# Fitting an antibody Fv to a mixed polar and nonpolar site on a TF-B3 protein

A binder for this site had to cover nonpolar side chains while accommodating positive charges, negative charges and exposed backbone close by. The target was a TF-B3 domain-containing protein from Saliceae, and the binder was an antibody Fv. All structures and binding effects described here were predicted by computer, and none was measured.

Target sequence: MSVNMPKHLFEKKLSKTDIENRMSVPMKSLDAFRIPKGEHSKDFGVTDIHGKRWRFRYSTRKSDRHPKPVLSSGWIEFAKKRGLKVGDEVTFSVVGMKGAEDLELGIQARKKIKLFGEVFWSNPL

Starting design: VH: QVQLVQSGAEVKKPGASVKVSCKAFGYTFTDYDIHWVRQAPGQGLEWVGWIYPGNGETKYAQKFQGRVTMTRDTSISTAYMELSRLRSDDTAVYYCARSPKGLDIFVLVVWGQGTMVTVSS VL: DIQMTQSPSSVSASVGDRVTIACRASQDVSFLLNWYQQRPGKAPQLLIYAAFFLFSGVPSRFSGSGSGTDFTLTINSLQPEDFATYYCQQSKDYRVTFGGGTKLEIK

Predicted complex (target, then binder):
Amino acid sequence: MSVNMPKHLFEKKLSKTDIENRMSVPMKSLDAFRIPKGEHSKDFGVTDIHGKRWRFRYSTRKSDRHPKPVLSSGWIEFAKKRGLKVGDEVTFSVVGMKGAEDLELGIQARKKIKLFGEVFWSNPL
Amino acid sequence: QVQLVQSGAEVKKPGASVKVSCKAFGYTFTDYDIHWVRQAPGQGLEWVGWIYPGNGETKYAQKFQGRVTMTRDTSISTAYMELSRLRSDDTAVYYCARSPKGLDIFVLVVWGQGTMVTVSS
Amino acid sequence: DIQMTQSPSSVSASVGDRVTIACRASQDVSFLLNWYQQRPGKAPQLLIYAAFFLFSGVPSRFSGSGSGTDFTLTINSLQPEDFATYYCQQSKDYRVTFGGGTKLEIK
Repeated sequence: MSVNMPKHLFEKKLSKTDIENRMSVPMKSLDAFRIPKGEHSKDFGVTDIHGKRWRFRYSTRKSDRHPKPVLSSGWIEFAKKRGLKVGDEVTFSVVGMKGAEDLELGIQARKKIKLFGEVFWSNPL
Repeated sequence: QVQLVQSGAEVKKPGASVKVSCKAFGYTFTDYDIHWVRQAPGQGLEWVGWIYPGNGETKYAQKFQGRVTMTRDTSISTAYMELSRLRSDDTAVYYCARSPKGLDIFVLVVWGQGTMVTVSS
Repeated sequence: DIQMTQSPSSVSASVGDRVTIACRASQDVSFLLNWYQQRPGKAPQLLIYAAFFLFSGVPSRFSGSGSGTDFTLTINSLQPEDFATYYCQQSKDYRVTFGGGTKLEIK
């Protein structure tokens, strides 16, 4: 249905660590990504623009004094399959709700393109 | 089929405590946050707090910190809210409500029918 | 805490009218804003979540818009069952807060 526009939870330009290990989640998004007390991670599903479902692990590191949440399990596979590089952009969005049960999340990525000293973005992939 | 059923109306004197129950049906009780929201007569909605039944984690509105305790009994899929040292301005309908699973963006999707708590001398 | 301010506090309208209700947050809540309908004597019911999405079963005459701090709920072509009180609620912070409500009454 054409009336539901995706709403961005966050957009991020990818760092080297994001591509190689785990993607840090922007602090502005922390309130939406609560991990239950006594636990260190929470899995969630996202759907890409091709309709494929991905499972990511949202977690905080045990030893971090200022816990910074990251996406770990599943994320690297997505980044690799999409050929993402440093400076490329990823967007996480709410795309709906399945009945009264689950929020439906979406993910898309865009590659950074430099032409004539200007930055452009690919179509979503 | 998903529903929340709350305990019946209560009449209390100032200084007493009240414990309201919220029994969950039609879903896995431990997977979803339960929120408590109250509404004084003729007034708006006021959030009291939430509990995650999976591990008992709670968060309370600052206004209620020290007077409210939220608990659950997973064997009977029931959440509880206890409010102590009641005052007349605690007179309200108390609702339990459930958020969706997954990302916690605190949408209150399923609501109980409400429990009237009246505090009077 | 994030304060939510609704306006107007009440509105009188006729069946078939178009009504717009405003909600303002004291700080940026992105799109994490929900709308509820409460009919007299009933529990609130979810109408719109994440500023724009209609909850399952909500008629298409309801729509939401806005982001950041300013949001609107619009009801096109009011029906008799739409006379109720409407609340906005931010979901950016785990410390949930509601607007003061807008009572929609039949003229």

Numbering runs sequentially along each chain, not by an antibody scheme. At the start, heavy D33, E57 and D104 formed salt bridges with target R34, while light Y49, F53 and F55 covered the target strand from V94 to M97. Each variant was compared with the baseline, the best design up to that point.

## 1. Heavy L103W

Heavy L103W ranked worse than the starting design. The CDR-H3 leucine had rested against target L9, F33 and L105, whereas the tryptophan variant could not be placed reliably. The indole may have been too bulky for that nonpolar patch. Leucine stayed.

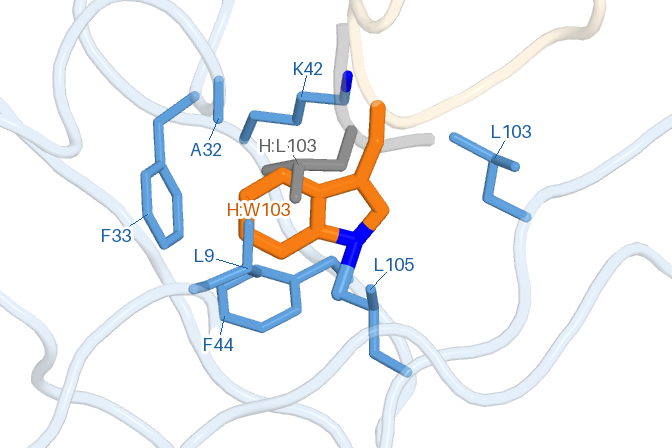
Heavy L103W, with the old side chain gray, the new one orange and target residues, including L9, F33 and L105, blue. The close-ups each come from a single predicted structure, whose polar contacts are dashed; some don't hold up in repeat predictions, and the text doesn't count them.

## 2. Heavy E57D

With heavy E57D, in CDR-H2, predicted binding was reduced. Glutamate had paired with target R34, lain against target K37 and hydrogen-bonded to its backbone. The variant gave no dependable structure, but aspartate keeps the charge and is one methylene shorter, so reach probably mattered. The baseline stood.

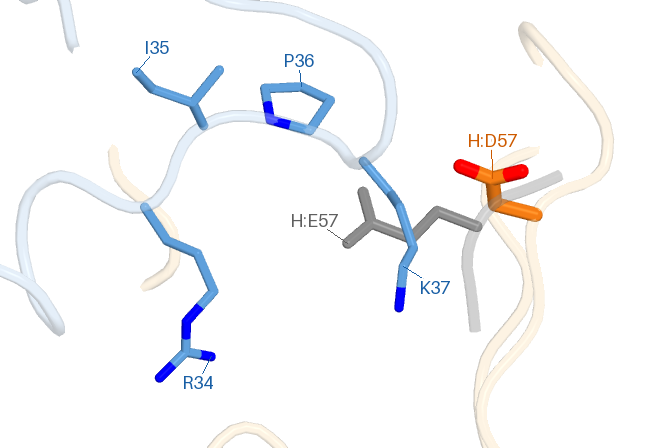
Heavy E57D beside target R34, I35, P36 and K37.

## 3. Light Y49Q + F52W

Light Y49Q + F52W ranked far lower and was dropped. The framework tyrosine had covered target G96 and M97 and hydrogen-bonded to the M97 backbone, while the CDR-L2 phenylalanine had leaned on target K7. The new arrangement was uncertain, and either removing one ring or enlarging the other could have been responsible.

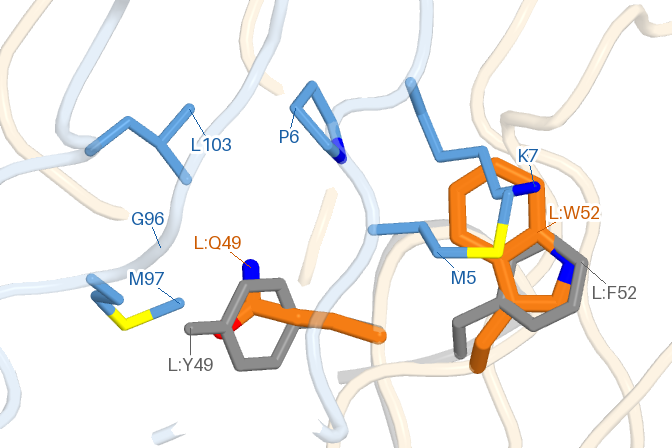
Light Y49Q + F52W, laid onto the earlier design's pose, near target K7, G96 and M97.

## 4. Heavy E57Q + L103V

Predicted affinity fell with heavy E57Q + L103V. Glutamine removed the charge that had paired with target R34, and valine shortened the side chain that had reached target L9, F33 and L105. No trustworthy binding geometry emerged, and the two effects could not be separated. Neither mutation was kept.

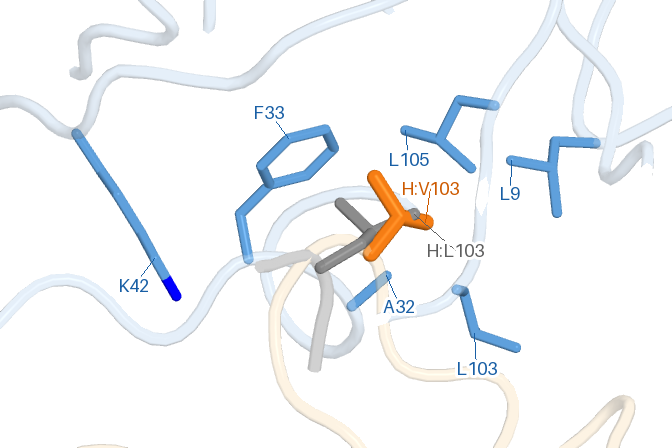
Heavy L103V among target residues including L9, F33 and L105.

## 5. Heavy L103T + D104N

Heavy L103T + D104N ranked better and became the baseline. Threonine gave up leucine's nonpolar contacts and only grazed target A32 and L103. Asparagine lost aspartate's salt bridges to target R34 and K42, but stayed against R34 and hydrogen-bonded to it. It also met target D31, bonding to that backbone through both its own backbone and its side chain.

Elsewhere, heavy K101, I105 and V107 gained contacts with target D102, A32 and M97 respectively, and light F53 lost target N4. CDR-H3 seemed to have settled against the target's short helix, although this variant could not apportion the credit.

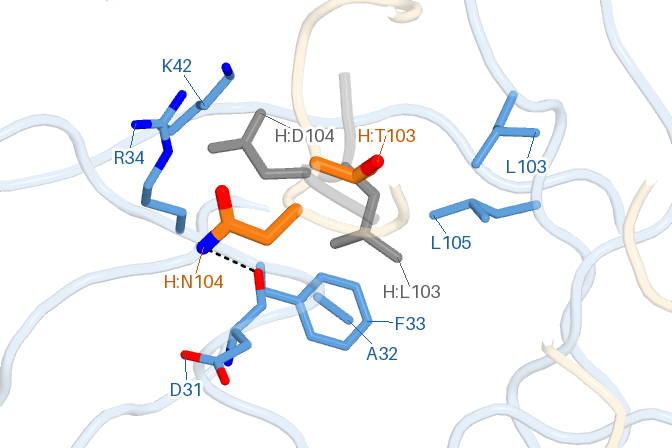
Heavy L103T + D104N with target D31, A32, R34, K42 and L103.

## 6. Heavy K101R + N104D

Heavy K101R + N104D was predicted to be very harmful. In CDR-H3, the lysine had shared a backbone hydrogen bond with target E101 and touched target D102, while the asparagine had engaged target D31 and R34. The variant's placement was too uncertain to show whether the larger basic group or the restored carboxylate caused the trouble. The baseline was retained.

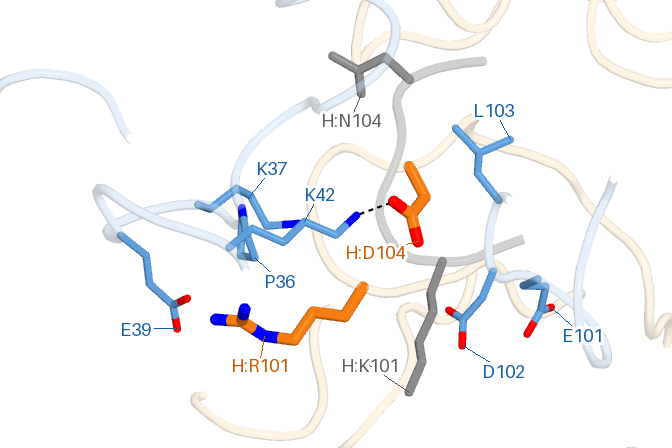
Heavy K101R + N104D with target residues including K42, E101 and D102.

## 7. Light F52D

Predicted binding improved with light F52D, which was carried forward. Phenylalanine had simply rested on target K7, whereas aspartate formed a salt bridge with it, suggesting that this lysine was better served by an opposite charge than by a ring.

Light F53 also reached target K7, and heavy G102 gained a backbone hydrogen bond with target R34. In exchange, heavy P100 left target M97, heavy K101 lost its backbone bond to target E101, and the heavy N104 side chain lost its bond to the target D31 backbone.

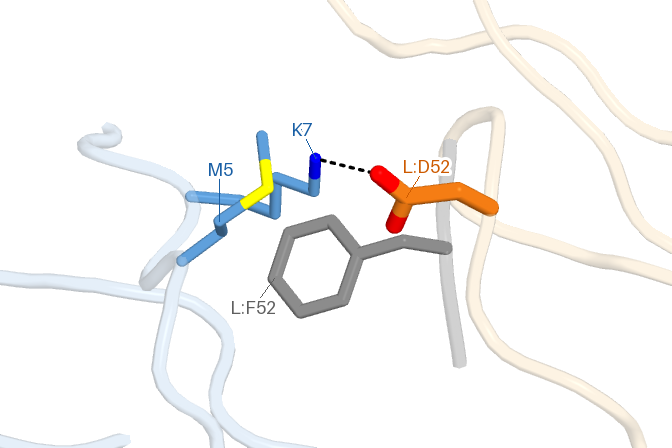
Light F52D next to target M5 and K7.

## 8. Light Y49N

Light Y49N ranked far worse, so tyrosine remained. It had spanned target G96, M97 and L103 and hydrogen-bonded to the M97 backbone. The asparagine variant yielded no credible placement. A small amide presumably could not supply both the broad ring and the distant hydroxyl, a reading also consistent with the glutamine in variant 3.

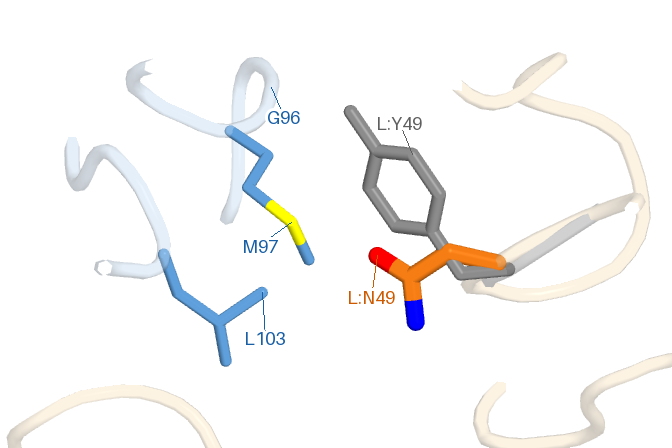
Light Y49N, laid onto the earlier design's pose, with target G96, M97 and L103.

## 9. Heavy N104D

On its own, heavy N104D ranked lower and was not kept. Aspartate stayed against target R34 and formed a salt bridge there, but asparagine's contact and backbone hydrogen bond with target D31 disappeared. So did the backbone bond between heavy G102 and target R34. With heavy D33 and E57 already available to that arginine, another carboxylate may have added little, while a neutral amide could sit more comfortably beside the acidic target D31.

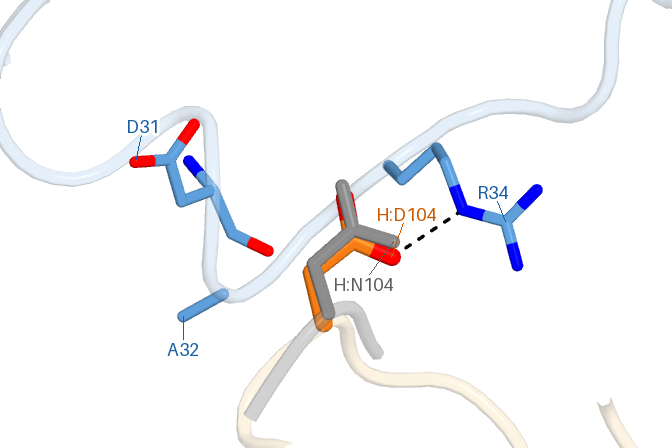
Heavy N104D facing target D31, A32 and R34.

## 10. Heavy Y52F + I105L

Predicted affinity fell sharply with heavy Y52F + I105L, and the baseline held. The CDR-H2 ring still met target P36, and the CDR-H3 leucine touched target A32 and L103 as isoleucine had. Heavy W50 and G102 lost their interactions with target R34, while heavy K101 regained its backbone bond to target E101. The mutated residues' own contacts did not explain so large a drop.

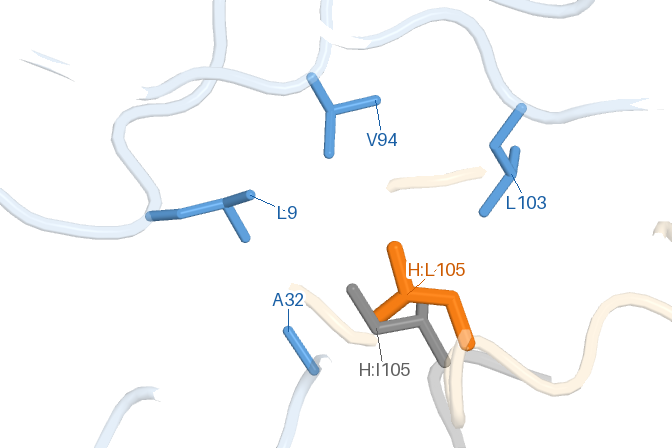
Heavy I105L with target L9, A32, V94 and L103.

## 11. Heavy N104D + light F53L

Heavy N104D + light F53L ranked far lower and was discarded. Aspartate left target D31, forming salt bridges with target R34 and K42 and hydrogen bonds to the target backbone at A32 and R34. The CDR-L2 phenylalanine had covered target K7, V94, V95 and G96, but leucine merely brushed the last three. Because heavy N104D alone had cost less against the same baseline, losing the flat ring probably added to the penalty.

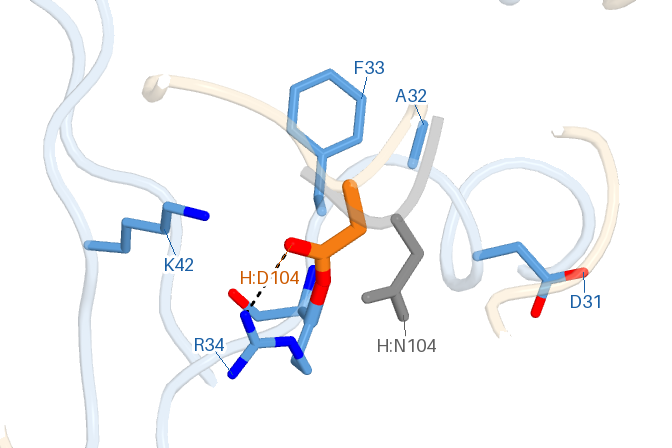
Heavy N104D amid target D31, A32, F33, R34 and K42.

## 12. Heavy Y32H + light Y94G

Heavy Y32H + light Y94G was predicted to be helpful, and both mutations entered the baseline. In CDR-H1, histidine kept tyrosine's contact and hydrogen bond with target E101, though not its bond to target D102. In CDR-L3, tyrosine had made no consistent contact, and glycine only skimmed target D31.

Target E101 gained a salt bridge from heavy R98 and a backbone bond from heavy K101, while target L103 exchanged light Y49 for heavy T103 as a partner. The smaller residues may have let neighboring loops settle, but neither mutation was tested alone.

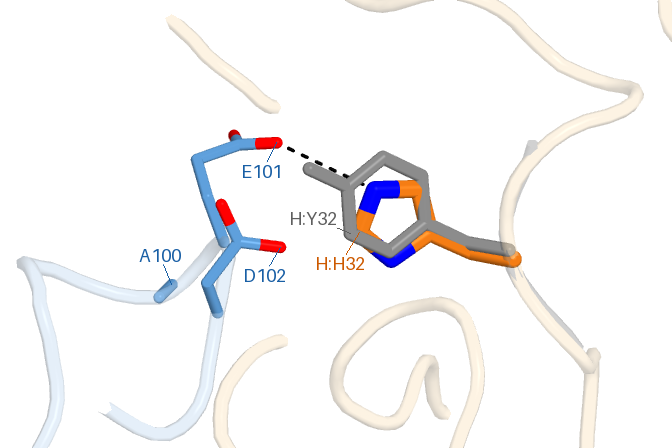
Heavy Y32H beside target A100, E101 and D102.

## 13. Heavy E57D + I105L

Heavy E57D + I105L reduced predicted binding and was set aside. Aspartate still touched target K37 but lost glutamate's hydrogen bond to that backbone and its salt bridge with target R34. Leucine kept isoleucine's contacts with target D31, A32 and L103. Farther away, light D52 lost its hydrogen bonds to target N4. The result fitted the shortfall in reach inferred from variant 2, although leucine may also have contributed.

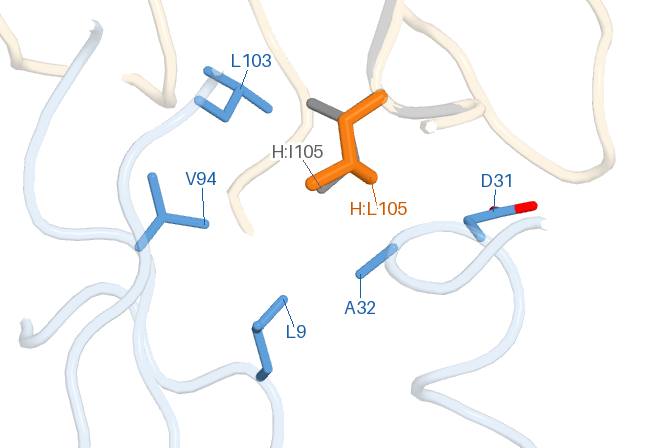
Heavy I105L near target residues including D31, A32 and L103.

## 14. Heavy V109W + light D52W

Heavy V109W + light D52W ranked far worse, leaving the baseline unchanged. The CDR-H3 tryptophan retained valine's contacts with target M97 and A100 and added a hydrogen bond to the A100 backbone. The light-chain tryptophan lay against target K7, without aspartate's salt bridge there or its hydrogen bonds to target N4. Target E101 also lost its hydrogen bond from heavy H32 and its salt bridge from heavy R98. The added bulk apparently did not repay these polar losses, though each mutation's share was unresolved.

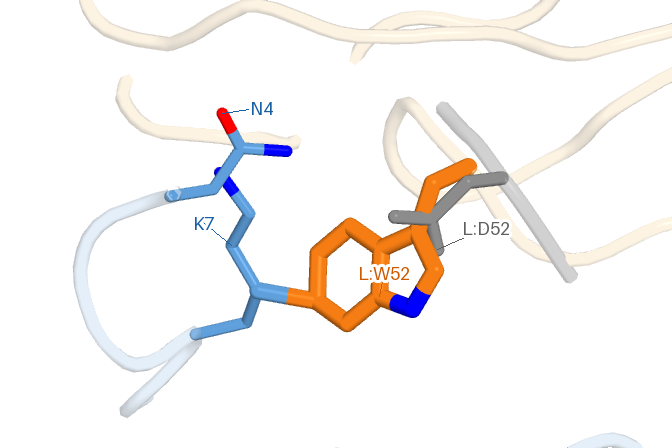
Light D52W with target N4 and K7.

## The final design and what the target favored

The best design was variant 12, which carried heavy Y32H + L103T + D104N and light F52D + Y94G. It ranked far better than the start, and its interface was predicted with confidence.

Final design: VH: QVQLVQSGAEVKKPGASVKVSCKAFGYTFTDHDIHWVRQAPGQGLEWVGWIYPGNGETKYAQKFQGRVTMTRDTSISTAYMELSRLRSDDTAVYYCARSPKGTNIFVLVVWGQGTMVTVSS VL: DIQMTQSPSSVSASVGDRVTIACRASQDVSFLLNWYQQRPGKAPQLLIYAADFLFSGVPSRFSGSGSGTDFTLTINSLQPEDFATYYCQQSKDGRVTFGGGTKLEIK

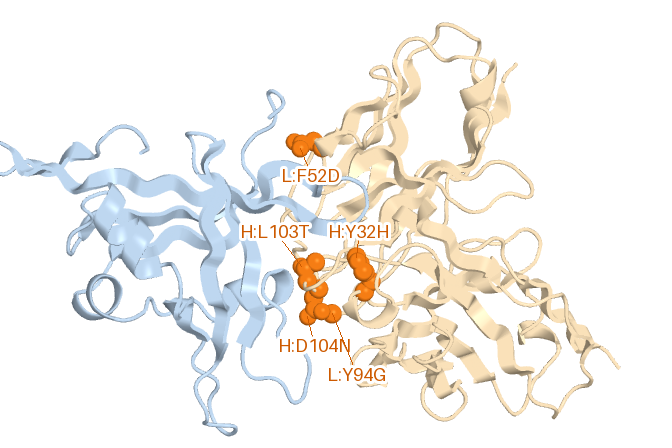
The whole final complex, with the target pale blue, the binder pale orange and side chains that differ from the start as orange spheres.

On the light chain, the predictions favored aromatic rings at Y49 and probably F53 over the target's V94 to M97 strand, with a small acid at position 52 facing target K7 and N4. On the heavy chain, they favored glutamate's reach at 57 toward target R34 and a neutral amide at 104 beside target D31. Heavy T103, which finally hydrogen-bonded to the target backbone at D31 and A32, was supported only as part of a pair, as were heavy H32 against target E101 and light G94. Heavy D33, W50 and R98 also lined the interface but were never varied.

The predictions argued against a small amide at light 49, a shorter acid at heavy 57, tryptophan at heavy 103 and aspartate at heavy 104. Less directly, they favored keeping heavy Y52, K101, I105 and V109, whose replacements appeared only in lower-ranked pairs. Overall, they favored rings over the strand, acids that reached their basic partners, and neutral polar groups at the edge of the helix.